Engineer: The target is a DUF1819 family protein from Carnobacteriaceae: MKKNEYSADLVNKGFWFTEFKKTIELYQAGKTSKEIRKMQEEENVYLAPSPDTGKRMVSTLRKRVECLPPEIVDQFLSFDISTQKMINLLTIMKNNMLFFEFMYEVYREERMLGKKELSDSSLRIFFKNKAQQSEKVASFTDATIKRLLSAYKTFLRESGLLEGSTDHYAANTLDVQLENSIKRSDWEPYYKAIMGVA

The starting nanobody, numbered sequentially along its chain, is: QVQLVESGGGLVQAGGSLRLSCAASGLTFSTYSVGWFRQAPGKEREFVAAITWGGNTIYADSVKGRFTISRDNSKNTQYLQMNSLKPEDTAVYYCAASTYTAPGLWETLGYWGQGTQVTVSS

The predicted pose of the binder on its target:
């Protein structure tokens, strides 16, 4: 039996949409993960600002793409940009349980209730409640929590779930083919999270 | 148990031709993308060619126009026809199959054969 582990690792991981799309393009061309790592080390293919960030990009983007079902990866480049960004968000939730639970328990619930914007208090209450359930989250410093709040808002803005650079909830419509791929699968909880449904 | 078994490797003169085969058991090729990778001594494994379950073909730039991938689903077998062979084509050639069409994902999300040696002498 494996225990669930929350982490604060999203403080060091960007949305990285351009790089996520590039990774899929490289896989489609037949480049392996080992080749992509070498391309990053030798050519800085992701244009990372430091070698440490480049290493994190390589490992993070591999996990994001590898968690997707084949029909989503196979169709990725034919989707419009907004759908591609939503797929990236789905992979972030799949690879980060704490962020997924924020999306499912806070974002989804607030959208069902018709709230118009995400408040800082909603985020802070979420982390306080998780700290009572998890020693790992209880160990997060105030600085870490602040960085997580910023990261979560950035992911919502970059995926189009918040308007522009604001905290206002945006209208969300999902591509029909993506919806069909995730609604009747083990991705259903992530679908419910982004769509704000029960 | 999935098994992929390559055959048809060997020694050939530069400019010559060779045909590799890969027979599968434990999976039905018609629902899989199938293909070939190769690894020369001291180098990383690299993509050669693939044919998706939908019939689209993908070739590495280094082999375009010289190699042709095909499959016979009734025999659960795929083939790599290699023409105009060069010494730099010398490698162990691996058969692979995956439900993903993107060959770069097959390293961790695919099935692999044991490999067959191809040696091209000048």
């Amino acid at each position: 039996m494996k225990k669930n582990e929350y982490s604060a690792d999203l403080v060091n991981k960007g949305f990285w949409f351009t790089e996520f799309k590039k990774t899929i393009e490289l896989y489609q061309a037949g480049k392996t993960s080992k080749e992509i790592r070498k391309m990053q080390e030798e050519e800085n293919v992701y244009l990372a600002p430091s070698p440490d960030t480049g290493k994190r990009m390589v490992s993070t983007l591999r996990k994001r793409v590898e968690c997707l079902p084949p029909e989503i990866v196979d169709q990725f480049l034919s989707f419009d940009i907004s759908t591609q960004k939503m797929i990236n968000l789905l992979t972030i939730m799949k690879n980060n349980m704490l962020f997924f639970e924020f999306m499912y328990e806070v974002y989804r619930e607030e959208r069902m209730l018709g709230k118009k914007e995400l408040s800082d208090s909603s985020l802070r209450i979420f982390f306080k409640n998780k700290a009572q359930q998890s020693e790992k989250v209880a160990s997060f410093t105030d600085a870490t929590i602040k960085r997580l709040l910023s990261a979560y808002k950035t992911f919502l803005r970059e995926s189009g779930l918040l308007e522009g650079s604001t905290d206002h909830y945006a209208a969300n419509t999902l591509d029909v083919q993506l919806e069909n791929s995730i609604k009747r699968s083990d991705w259903e909880p992530y679908y419910k999270a982004i769509m704000g449904v029960a | 148990q999935v098994q992929l078994v390559e055959s048809g490797g060997g020694l050939v003169q530069a400019g010559g031709s060779l045909r590799l085969s890969c027979a599968a058991s434990g999976l039905t090729f018609s629902t899989y993308s199938v293909g070939w990778f190769r690894q020369a001594p001291g180098k990383e494994r690299e993509f050669v060619a693939a044919i998706t379950w939908g019939g689209n073909t993908i070739y590495a730039d280094s082999v375009k126009g010289r190699f042709t991938i095909s499959r016979d689903n009734s025999k659960n077998t795929q083939y790599l026809q290699m023409n105009s062979l060069k010494p730099e084509d010398t490698a162990v050639y691996y058969c692979a199959a995956s439900t993903y069409t993107a060959p770069g994902l097959w390293e961790t999300l695919g099935y692999w054969g044991q490999g067959t040696q191809v040696t091209v002498s000048s």

Analyst: All structures and binding outcomes here are computer predictions, not measurements.

Engineer: With W53R, how does the binder compare with the starting design?

Analyst: It is predicted to bind better. In CDR2, the tryptophan only grazes target D74, whereas arginine forms a salt bridge with it. Pairing opposite charges probably explains the gain. This becomes the working design.

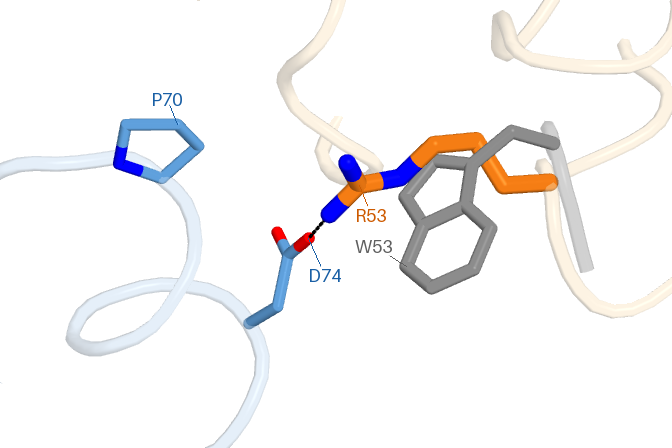
W53R near target P70 and D74, with the old side chain gray, the new one orange and target residues blue. The close-ups each come from a single predicted structure, whose polar contacts are dashed; the description keeps to bonds found in a majority of the models.

Engineer: A colleague thinks Y100T weakens binding. Is that so?

Analyst: Yes, predicted binding is far weaker. Y100, in CDR3, hydrogen-bonds to the backbone of target L68 and lies against P69, P70 and V73. Threonine keeps only P70 and adds a hydrogen bond to D74, apparently too short to do tyrosine's job. Further along, the loop also loses its contacts with target K34 and E66.

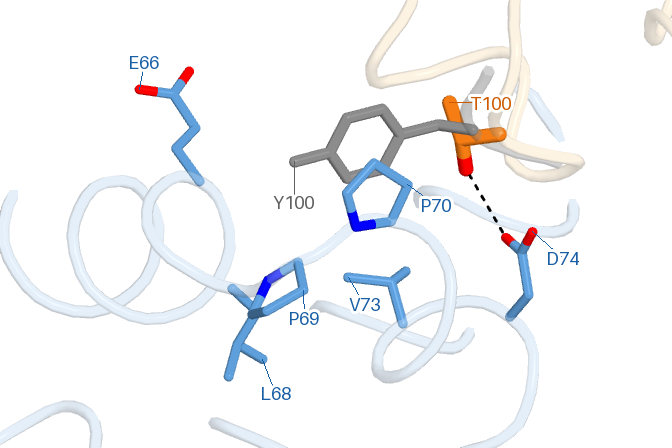
Y100T beside target L68, P69, P70, V73 and D74.

Engineer: Is Y100R favourable or unfavourable?

Analyst: Strongly unfavourable in the prediction, with no reliable placement on the target. Arginine has length and can donate hydrogen bonds, but a flexible, charged chain is probably a poor substitute for a ring against the target's prolines and valine.

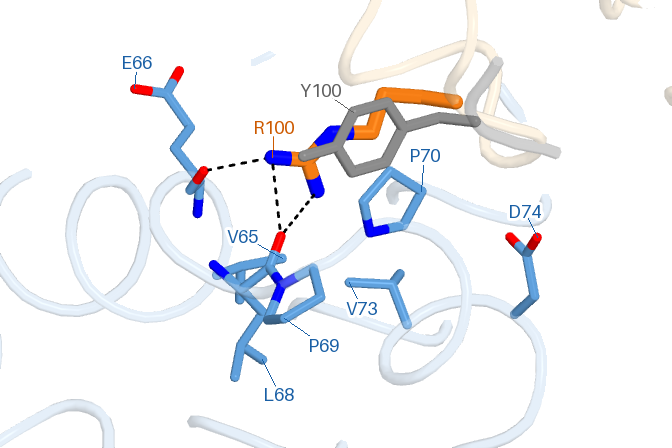
Y100R with target L68, P69, P70 and V73.

Engineer: What happens to affinity with L105W?

Analyst: Predicted affinity falls sharply. This CDR3 leucine makes hydrophobic contact with target Y27 and V65, both in helices. With tryptophan the binding mode is uncertain, so crowding by the larger side chain is only a plausible explanation.

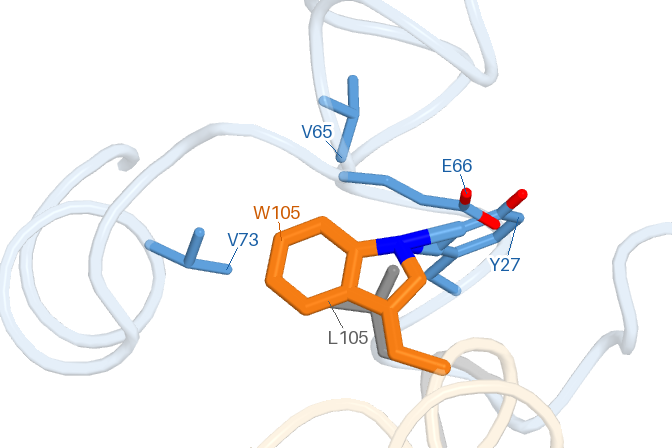
L105W near target Y27 and V65.

Engineer: How does Y100F/A102L compare with the working design?

Analyst: It is expected to bind much worse and has no dependable pose. Phenylalanine lacks the hydroxyl of Y100, while leucine adds bulk where CDR3's A102 rests against target Y27 and Q28. This mutant cannot separate the two effects.

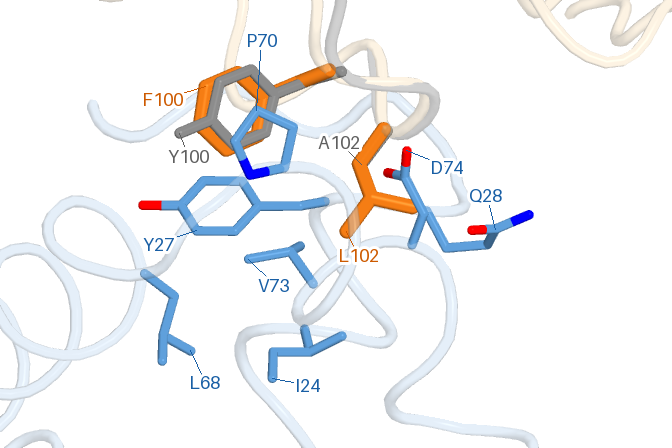
Y100F/A102L with target Y27, Q28, L68 and P70.

Engineer: Would my colleague be right that Y100H/P103Y binds more poorly?

Analyst: Yes, by a wide predicted margin. Histidine retains the bond to target L68 and contact with V73, but loses P69 and P70. In CDR3, P103 lies against target Q28 and G30; tyrosine keeps Q28, loses G30 and makes a backbone hydrogen bond with Y27. Binder T101 also loses its backbone bond to target D74, and E107 its salt bridge to K34. Either replacement could be responsible.

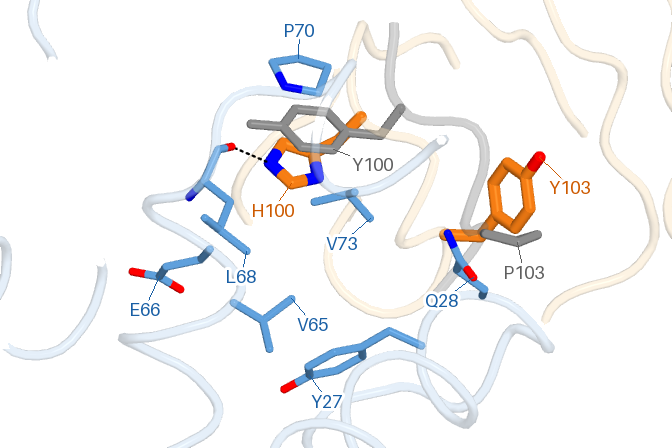
Y100H/P103Y among target Y27, Q28, L68, P70 and V73.

Engineer: Does Y100F alone help or hurt?

Analyst: It hurts predicted binding badly. The ring still covers target P69, P70 and V73, but the hydrogen bond to L68 is gone. Since only the hydroxyl is removed, that bond appears essential alongside the packing.

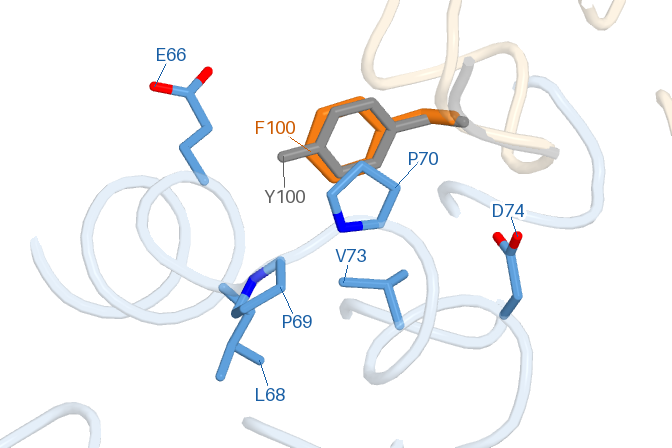
Y100F beside target L68, P69, P70 and V73.

Engineer: Describe the change in affinity from G104S.

Analyst: Computed affinity drops steeply, and the pose becomes uncertain. G104, in CDR3, forms a backbone-to-backbone hydrogen bond with target Y27. That close approach may leave no room for a side chain, or require a conformation that mainly glycine can adopt.

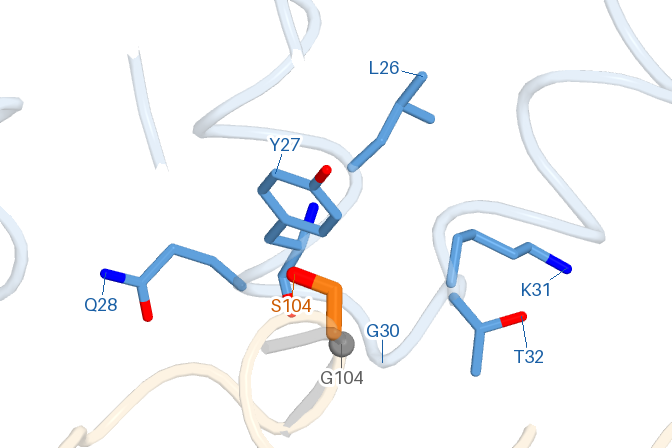
G104S laid onto the earlier design's pose, near target Y27, Q28 and G30.

Engineer: How does G104P measure up against the working design?

Analyst: It is modelled as far worse, with no trustworthy placement. Proline lacks a backbone NH and restricts the chain's shape. Like the serine result, this suggests that the bond to target Y27 depends on glycine's size and flexibility.

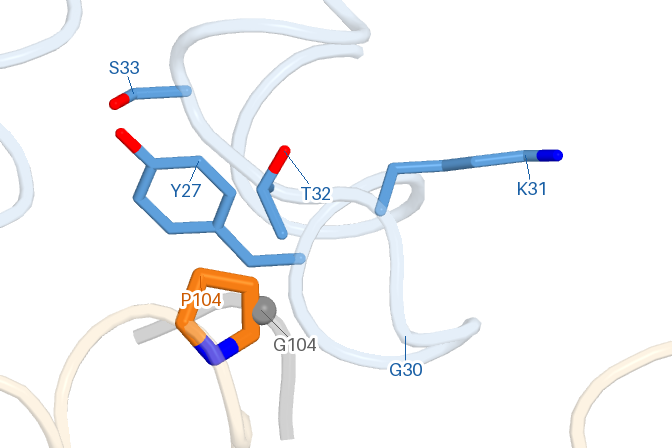
G104P near target Y27, G30 and K31.

Engineer: My colleague expects weaker binding from A102E. Do the predictions agree?

Analyst: Yes, much weaker, and they give no clear pose. A long, charged side chain replaces the methyl group against target Y27 and Q28, where space is probably limited.

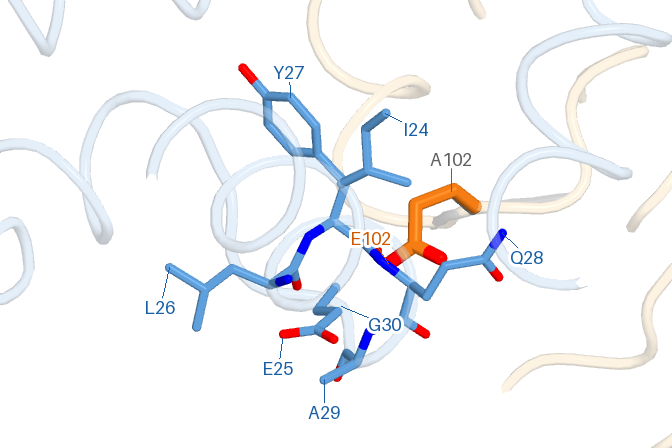
A102E laid onto the earlier design's pose, near target Y27 and Q28.

Engineer: Is L105F favourable for binding?

Analyst: No, it is predicted to be very unfavourable. Phenylalanine keeps target Y27 and V65 and adds E66 and V73. However, binder Y100 loses V73, and T101 loses its backbone bond to target D74. The ring seems to gain contacts by displacing its neighbours, which fits the tryptophan result.

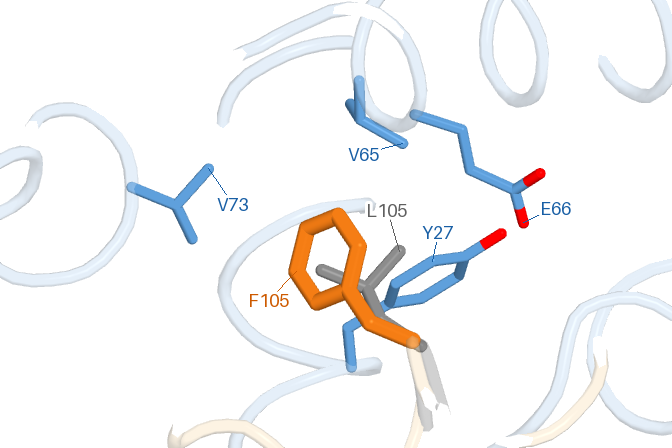
L105F among target Y27, V65, E66 and V73.

Engineer: What does A102V do to affinity?

Analyst: Predicted affinity falls a long way, with no convincing pose. Valine is nonpolar like alanine, so together with glutamate it points to size as the likely problem beside target Y27 and Q28.

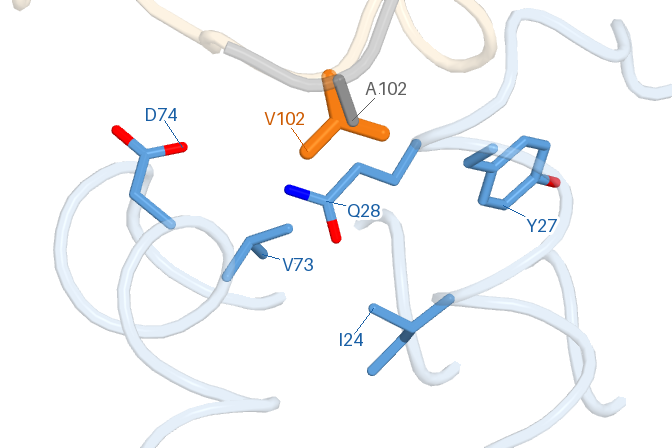
A102V near target I24, Y27 and Q28.

Engineer: How does T99D/E107P compare with the working design?

Analyst: It is predicted to bind better. Both positions are in CDR3. T99 only brushes target P70 and D74, while aspartate sits against P70. Proline gives up E107's salt bridge to target K34 and contacts T32. It might also stiffen the loop, but neither replacement can be credited alone. Both join W53R in the working design.

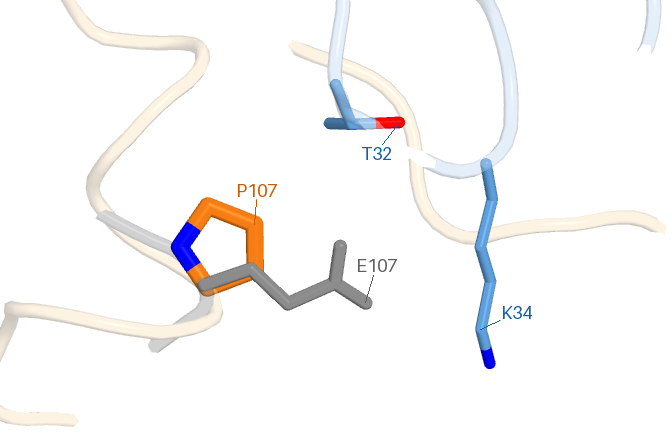
E107P near target T32 and K34.

Engineer: Is Y100L/G104S a weaker binder, as my colleague suspects?

Analyst: Yes, far weaker in the model, and its placement is unresolved. Leucine has no hydroxyl for target L68, and serine replaces the glycine bonded to Y27. G104S already fares poorly alone, so leucine's share is unknown.

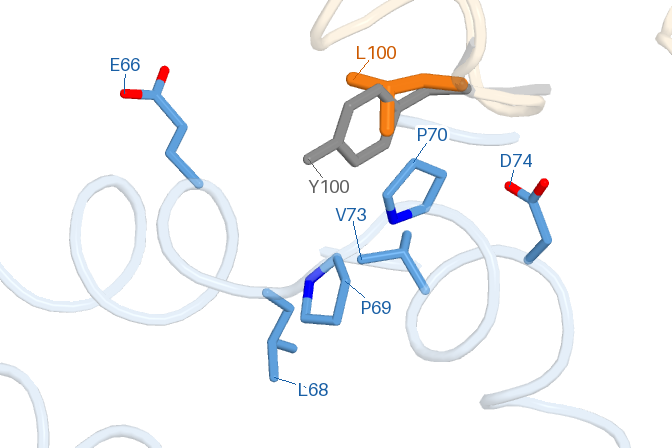
Y100L laid onto the earlier design's pose, near target L68, P69, P70 and V73.

Engineer: Would you call P103S/L105V favourable or unfavourable?

Analyst: Highly unfavourable by prediction, with no settled pose. Serine may loosen the loop where proline meets target Q28 and G30, and valine may be too short to span Y27 and V65. Their contributions cannot be told apart.

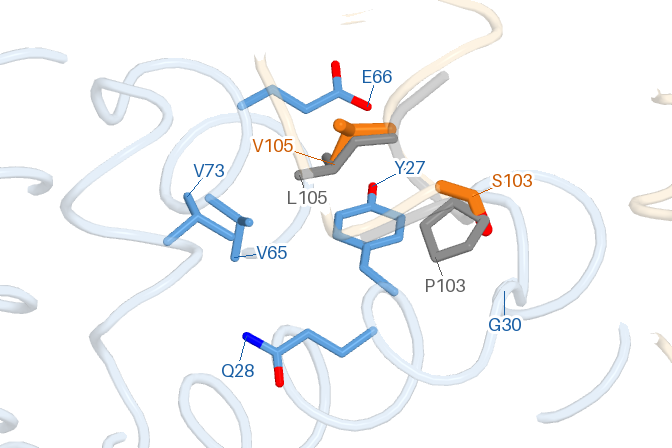
P103S/L105V with target Y27, Q28, G30 and V65.

Engineer: How does affinity respond to T108E?

Analyst: Predicted affinity holds about steady. In the working design, this CDR3 threonine hydrogen-bonds to target R62 and E66. Glutamate touches both and forms a salt bridge with R62, but brings its negative charge close to E66. Attraction and repulsion may cancel, and threonine stays.

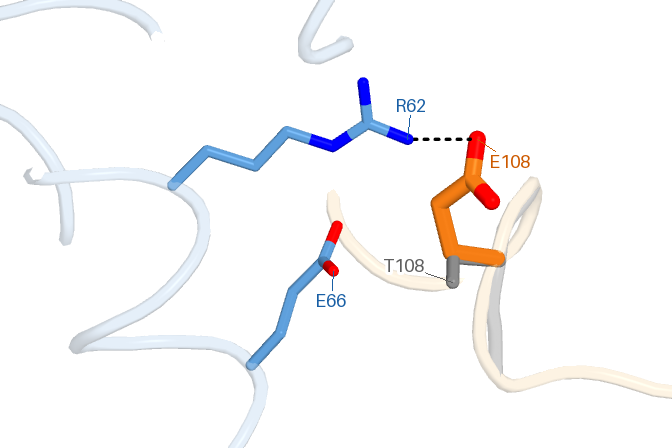
T108E beside target R62 and E66.

Engineer: With T99D/E107P now present, how does L105W compare with the working design?

Analyst: It is again predicted to bind far worse, without a reliable pose. The altered loop seems no better able to fit tryptophan where leucine meets target Y27 and V65.

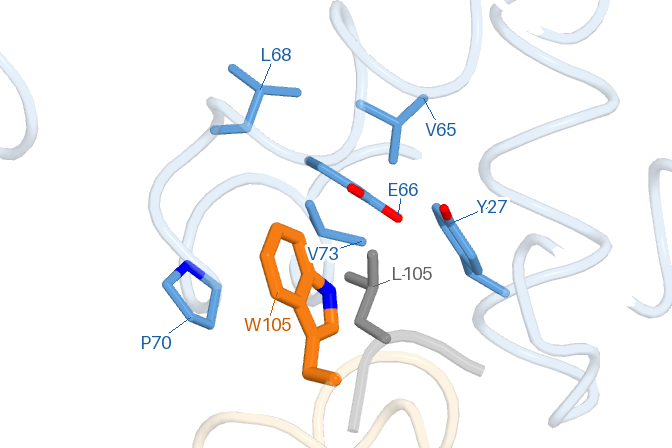
L105W near target Y27, V65, E66 and V73.

Engineer: My colleague thinks T101S binds more poorly. What is your view?

Analyst: No, it is predicted to bind more strongly. At this CDR3 position, serine preserves both the backbone and side-chain hydrogen bonds to target D74, losing only threonine's packing against it. Dropping the methyl may ease the fit, though the contacts do not explain the gain. The replacement is kept.

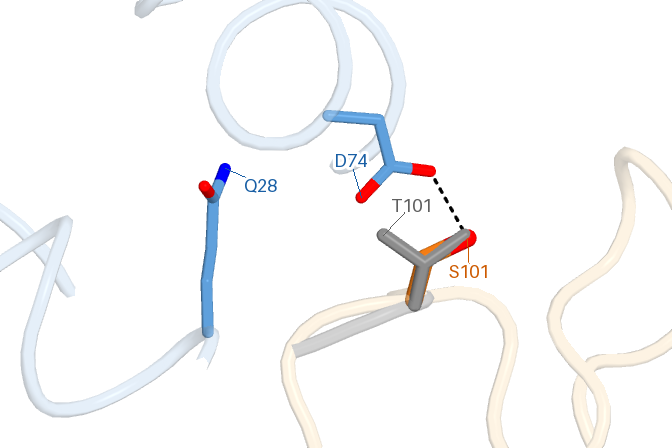
T101S with target Q28 and D74.

Engineer: Which design comes out best overall?

Analyst: W53R/T99D/T101S/E107P, which has a confidently modelled interface and is predicted to bind far better than the start. Its sequence is: QVQLVESGGGLVQAGGSLRLSCAASGLTFSTYSVGWFRQAPGKEREFVAAITRGGNTIYADSVKGRFTISRDNSKNTQYLQMNSLKPEDTAVYYCAASDYSAPGLWPTLGYWGQGTQVTVSS

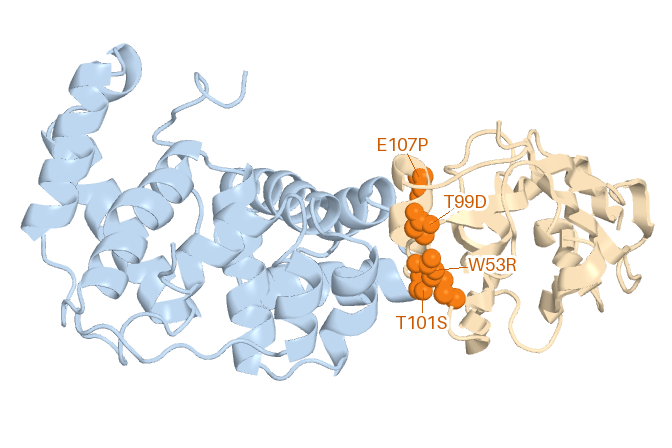
The final complex, with the target pale blue, the binder pale orange and side chains that differ from the start as orange spheres.

Engineer: What does this target want from a binder?

Analyst: The predictions favor a closely fitting CDR3. Position 100 wants tyrosine, with its ring on target P69, P70 and V73 and its hydroxyl bonded to the L68 backbone. Around target Y27, they favor a small alanine at 102, glycine at 104 and leucine at 105. Proline at 103 is worth retaining, though it is never replaced alone. A small hydroxyl side chain at 101 suits target D74, with serine preferred to threonine.

The edges appear more adaptable. D99 and P107 are favored as a pair, and 108 accepts threonine or glutamate. Arginine is favored at 53, although its salt bridge is absent from the final model. There, framework F47 contacts target G30 and E44 pairs with K34, while E46 sits near the like-charged target E35.

The predictions argue against losing the hydroxyl or ring at 100, enlarging 102, replacing glycine 104 or putting an aromatic side chain at 105, even one that touches more of the target.